The starting design is a nanobody that sits against the bacterial ribonuclease VapC mainly through its CDR3 loop. All structures here are computed, and each gain or loss in binding is a prediction that no experiment has checked.

The target sequence: MIAIDTNVLVRFLTQDDPDQARAATNLMNGLGESDPGFVCREVVVELVWVLERAYGFGRSDVARALEGLLSAAEIVVEAADDVGRTAFRYREGGFGFADLMIAAAARRQDAVPLVTFDRKAARIPGVELLTH

The starting nanobody: QVQLQESGGGLVQPGGSLRLSCAASGFTFSDYPMYWVRQAPEKGLEWVSVISSDGSETYYKDSVKGRFTVSRDNAKNTLYLQMNSLKPEDAAQYYCARIDLGFGFGPGTIYRGQGTQVTVSS

Residues are numbered sequentially along each chain, with no antibody scheme. In CDR3, I99, L101, F103 and F105 lie across a largely hydrophobic, helical surface, while P107 and I110 reach the target loop around Q15. The nanobody's G102 and G108 add backbone hydrogen bonds, and its Y35 and V50 meet target Y55. Each mutant is compared with the baseline, the best design so far.

## Mutant 1: positions 101 and 105

Two swaps come together: L to P at position 101 and F to H at position 105. L101 rests on target L13, L51, F57, D61 and A65, and F105 on target M28, A72, E74 and I75. The mutant is a poorer predicted binder, with no reliable pose. Lost hydrophobic contact is plausible, but neither swap can be blamed alone.

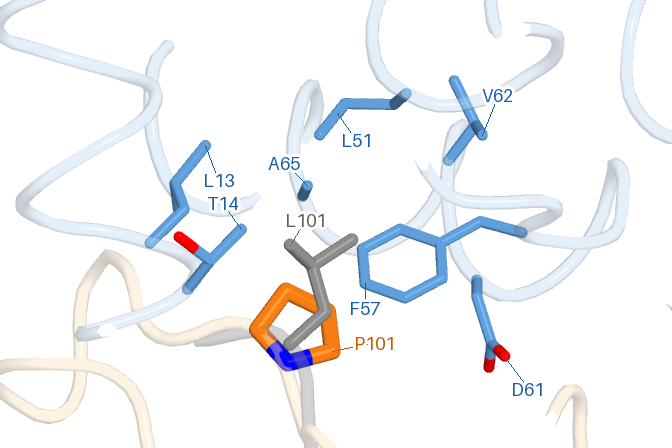
L to P at position 101 near target L13, L51 and F57, with the old side chain gray, the new one orange and target residues blue. Only one of the repeated predictions is pictured each time, with dashes for its possible hydrogen bonds; only those that persist from model to model count as bonds in the text.

## Mutant 2: position 57

E to D at position 57 shortens a CDR2 residue that has no consistent contact with the target. Predicted binding is about the same. The aspartate finds no lasting partner either and keeps the charge, which probably explains the indifference.

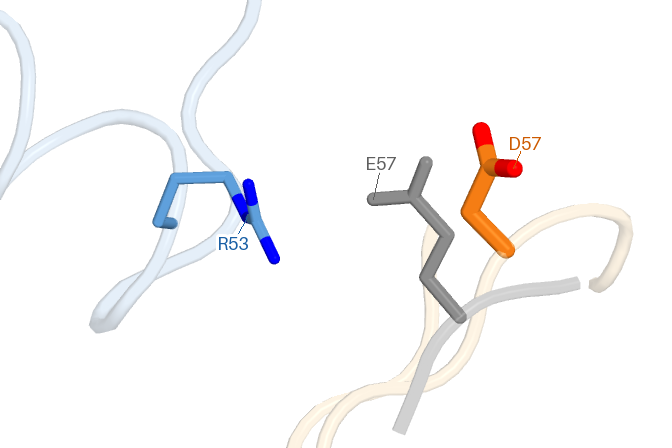
E to D at position 57, with target R53.

## Mutant 3: position 101

L to R at position 101 replaces the leucine lying against target L13, L51 and F57. The modelled interaction gets much weaker. No dependable pose emerges, but a long, charged side chain is likely costly to bury among those nonpolar residues.

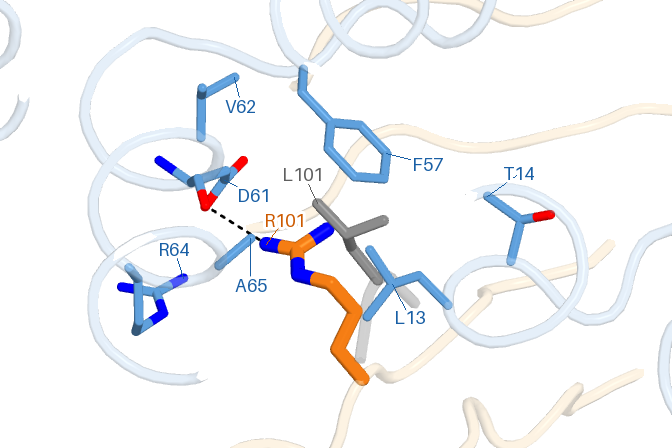
L to R at position 101, with target L13, F57 and D61.

## Mutant 4: position 99

The swap is I to F at position 99, where the isoleucine touches target T14, Y55 and F57. This gives a poorer predicted binder whose placement is uncertain. A rigid ring may be too bulky beside the target's two aromatics.

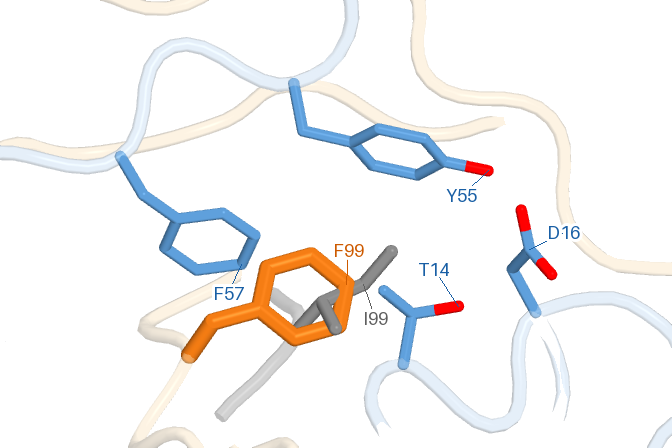
I to F at position 99, with target T14, Y55 and F57.

## Mutant 5: position 104

G to L at position 104 adds a side chain to a residue that only grazes target G68. The modelled interaction weakens, and there is no trustworthy pose to explain why. Leucine's branched bulk might sit awkwardly at this point in the loop.

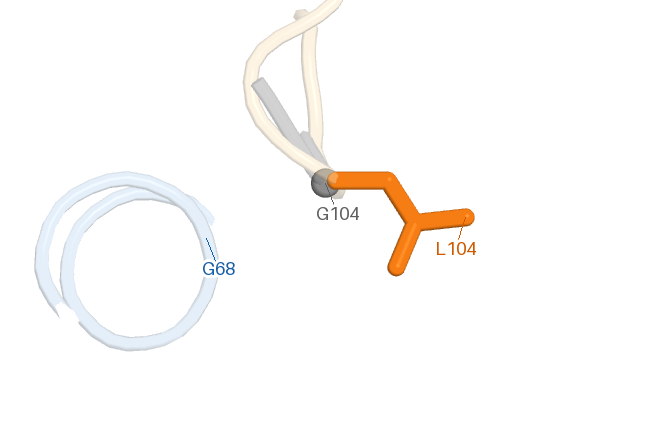
G to L at position 104, with target G68.

## Mutant 6: position 101

L to I at position 101 keeps the size and hydrophobicity of the residue facing target L13, L51 and F57. The result is a poorer predicted binder, with unresolved contacts. Isoleucine branches closer to the backbone, so shape appears to matter here as well as greasiness.

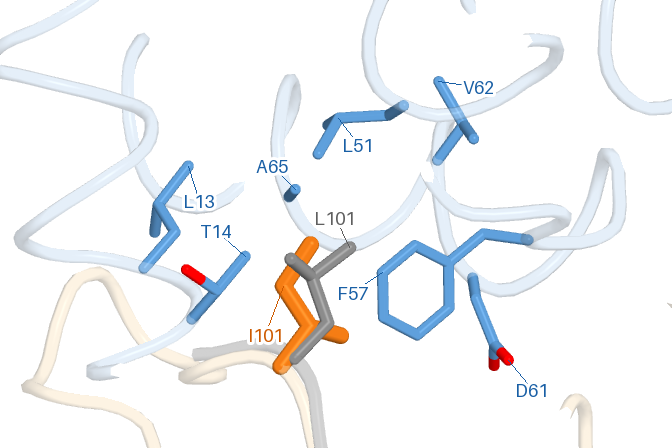
L to I at position 101, with target L13, L51 and F57.

## Mutant 7: positions 35 and 52

This mutant pairs Y to M at position 35, in CDR1, with S to N at position 52, in CDR2. Y35 leans on target Y55 and hydrogen-bonds to its backbone, while S52 has no regular partner. The modelled interaction gets stronger, and both swaps enter the baseline.

M35 still meets target Y55, without the hydrogen bond, and N52 brushes target G56. CDR3 contacts change too: F105 gains target L9, F12 and L13, L101 loses target L51 and A65, and G102 loses its bond to target L13. A flexible methionine may let the nanobody settle differently, though the two swaps' contributions cannot be separated.

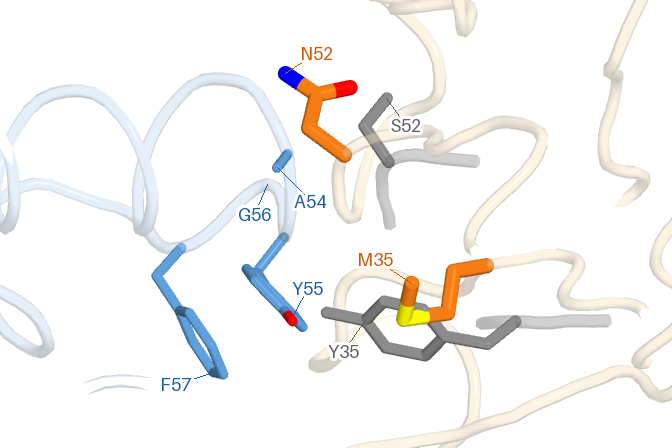
Y to M at position 35 and S to N at position 52, with target Y55 and G56.

## Mutant 8: positions 99 and 105

I to Y at position 99 comes with F to M at position 105. I99 contacts target T14, Y55 and F57, and F105 now covers a broad target patch including F12, L13, M28, A72 and I75. Together they make a poorer predicted binder, without a clear pose. Tyrosine could crowd position 99 as phenylalanine may have, but this pair alone cannot show which swap is responsible.

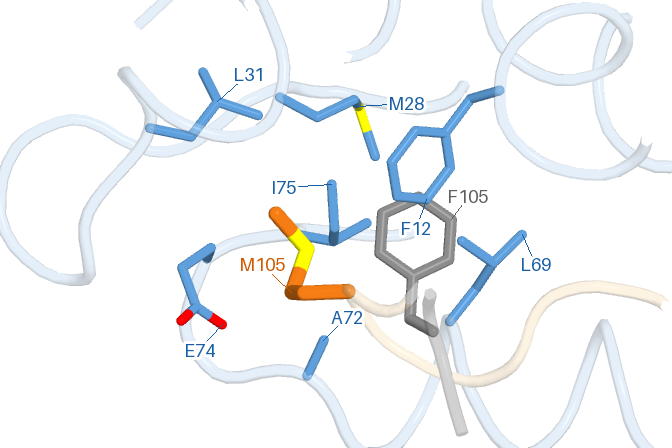
F to M at position 105, with target F12, M28, A72 and I75.

## Mutant 9: positions 59 and 104

The swaps are Y to Q at position 59 and G to Q at position 104. Y59, in CDR2, lies against target R53, and G104 skims target G68. Predicted binding hardly moves, so the baseline stays.

Each glutamine lightly touches its predecessor's partner, and L101 regains target L51. Unless opposing effects cancel, both sites tolerate glutamine, suggesting that position 104 does not strictly need glycine.

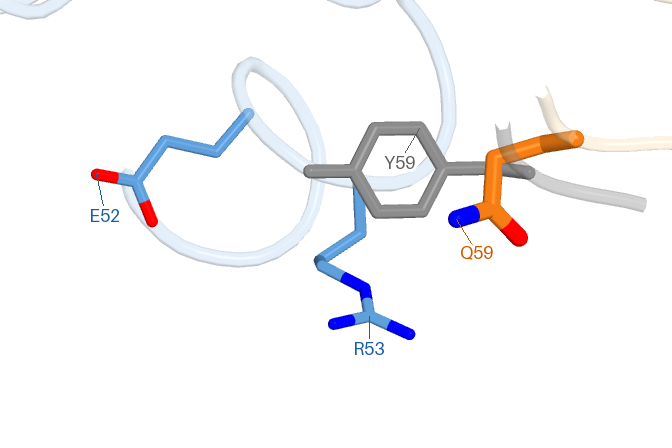
Y to Q at position 59, with target E52 and R53.

## Mutant 10: position 105

F to M at position 105 now comes alone, replacing the ring spread over the target patch around M28, A72 and I75. This is a better predicted binder and becomes the baseline.

M105 has a more compact footprint on target M28, A72, E74 and I75. L101 recovers target L51 and A65, and G102 again bonds to target L13. The slimmer, flexible side chain may fill its site while letting the rest of the loop seat itself. The comparison also points to the tyrosine at position 99 as the liability in mutant 8.

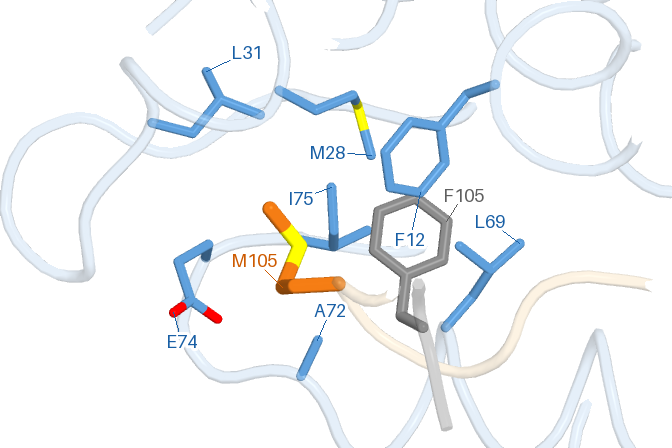
F to M at position 105, with target M28, A72, E74 and I75.

## Mutant 11: position 102

G to E at position 102 changes the glycine whose backbone hydrogen-bonds to that of target L13. The modelled interaction becomes far weaker, with no convincing pose. Glycine allows close approach and unusual backbone angles, and this bond may depend on either.

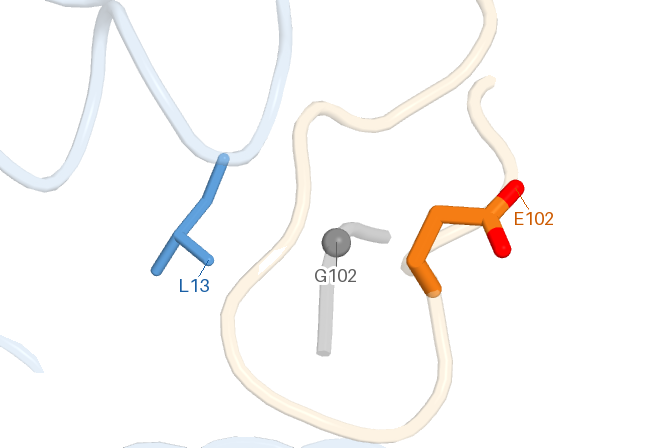
G to E at position 102, with target L13.

## Mutant 12: position 33

P to I at position 33 alters a CDR1 residue resting on target G56 and F57. Predicted binding weakens. I33 keeps only target F57, while elsewhere the nanobody's L45, Y59 and L101 pick up target P18, G56 and D61, respectively. Those additions do not explain the decline; perhaps proline's compact ring fits this target loop more closely.

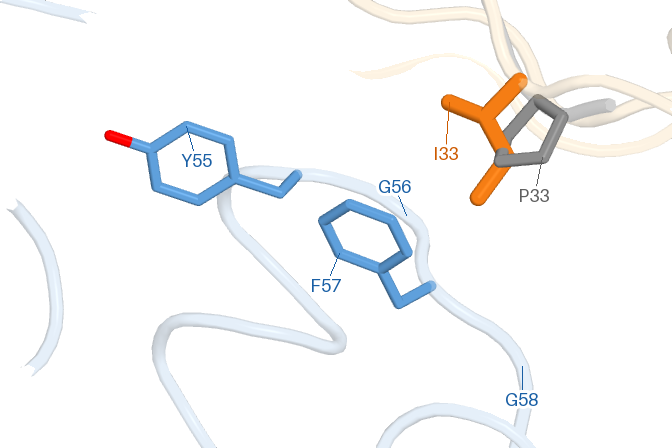
P to I at position 33, with target G56 and F57.

## Mutant 13: position 101

With L to H at position 101, a ring replaces the leucine touching target L13, L51, F57 and A65. The mutant is a much poorer predicted binder and cannot be placed reliably. Flat, polar histidine probably matches neither the shape nor the chemistry of this site.

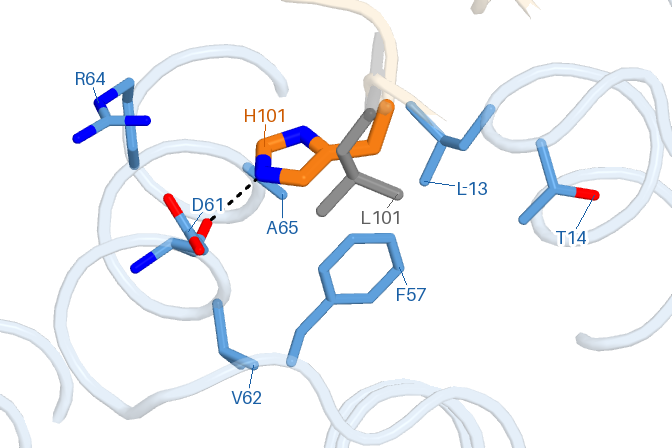
L to H at position 101, with target L13, F57 and A65.

## Mutant 14: position 102

G to Y at position 102 puts an uncharged aromatic at the backbone contact with target L13. The modelled interaction weakens sharply, leaving the pose uncertain. Since glutamate fares similarly, losing glycine looks more important than adding charge.

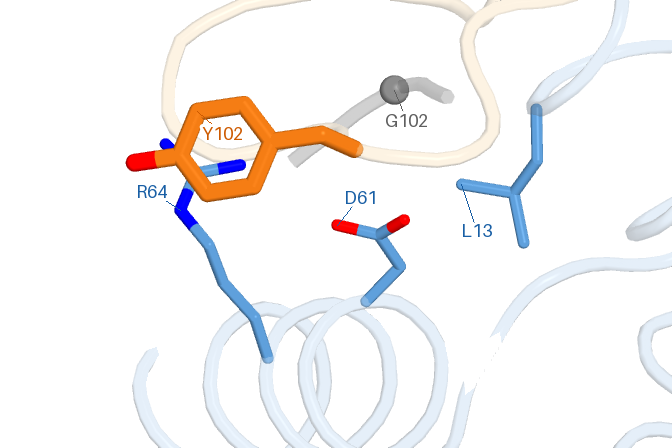
G to Y at position 102, laid onto the baseline's pose, with target L13, D61 and R64.

## Mutant 15: position 101

L to P at position 101, this time by itself, removes the leucine facing target L13, L51, F57 and A65. A far poorer predicted binder results, with no settled pose. Proline is shorter and constrains the backbone, so it likely underfills the site and may distort the loop.

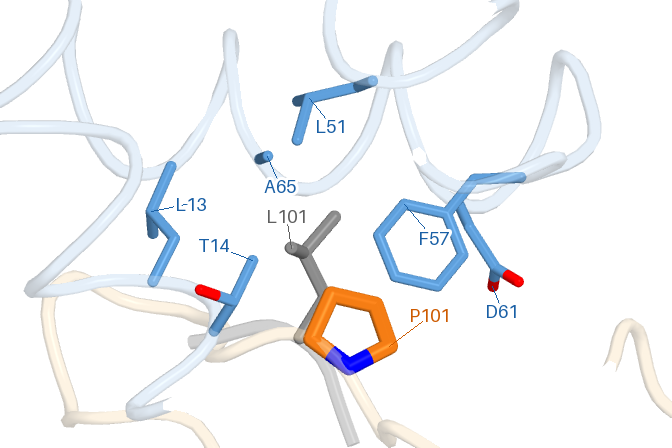
L to P at position 101, with target L13, L51, F57 and A65.

## Mutant 16: position 102

G to K at position 102 brings a positive charge to the residue bonded to target L13. The modelled interaction is much weaker.

The backbone bond disappears, and K102 finds no stable partner. L101 loses target L51 and A65, and F103 loses target G68. Y59 gains a hydrogen bond to target R53 and M105 reaches target F12 and G68, apparently without compensating. Acidic, aromatic and basic replacements all fare badly, suggesting that the loop needs glycine's small size or flexibility here.

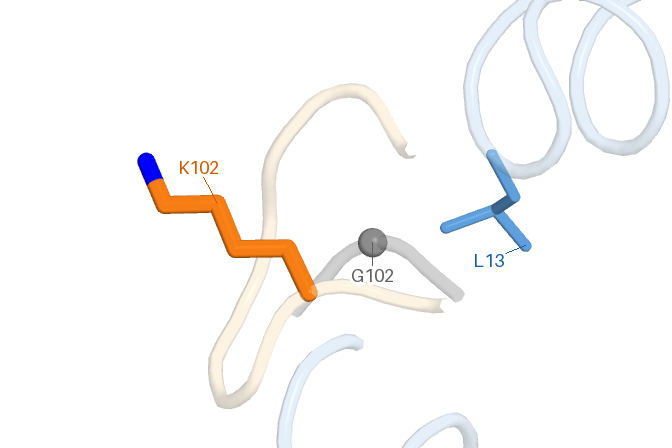
G to K at position 102, with target L13.

## Mutant 17: position 110

I to F at position 110 enlarges the residue lying against target Q15 and D16. The mutant is a better predicted binder, and the swap is kept. F110 touches the same residues, so the contacts alone do not explain the gain. A flat ring may simply cover this polar loop more fully.

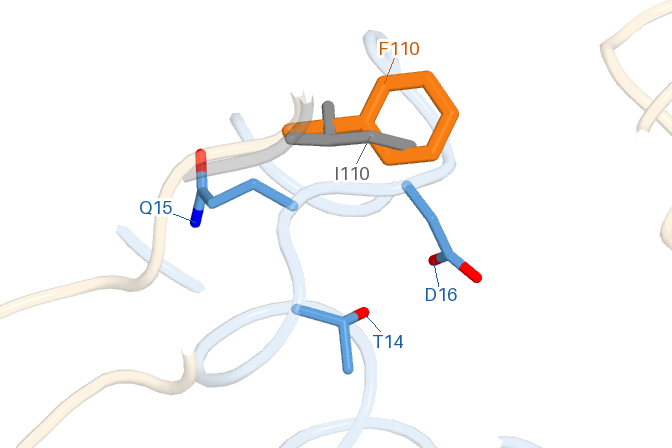
I to F at position 110, with target Q15 and D16.

## The best design

Mutant 17 is the best overall and a far better predicted binder than the start, although confidence in its modelled interface is only moderate. It carries Y to M at position 35, S to N at position 52, F to M at position 105 and I to F at position 110.

Its sequence: QVQLQESGGGLVQPGGSLRLSCAASGFTFSDYPMMWVRQAPEKGLEWVSVINSDGSETYYKDSVKGRFTVSRDNAKNTLYLQMNSLKPEDAAQYYCARIDLGFGMGPGTFYRGQGTQVTVSS

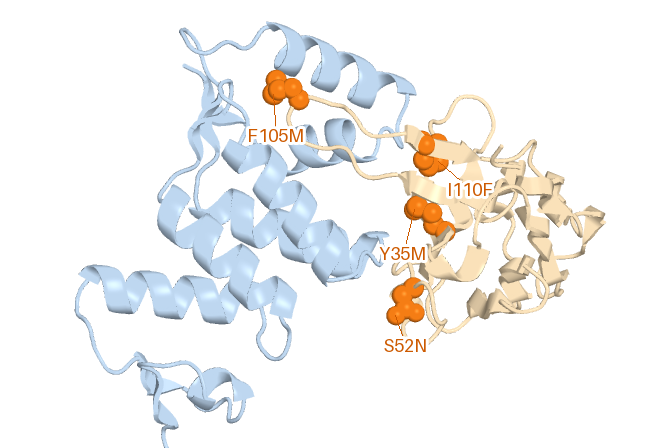
The whole final complex, with the target pale blue, the nanobody pale orange and side chains that differ from the start as orange spheres.

## What VapC wants from a binder

The predictions favor a CDR3 that combines closely fitted hydrophobic side chains with backbone hydrogen bonds. At its center are leucine at position 101, against target L13, L51 and F57, and glycine at position 102, bonded to target L13. Around them, the preferences are isoleucine at 99, flexible methionine at 105 for the target patch at M28 and I75, and phenylalanine at 110 over target Q15 and D16. The nanobody's F103, P107 and G108 also make contact but were never varied.

Outside CDR3, the models favor proline at 33 against target G56 and F57, and methionine at 35 against target Y55, the latter tested only together with asparagine at 52.

They argue against replacing G102, putting charged, polar or differently shaped residues at 101, and placing aromatic rings at 99 or leucine at 104. Size has to be judged site by site: an aromatic ring improves predicted binding at 110, while slimmer side chains do better at 99 and 105.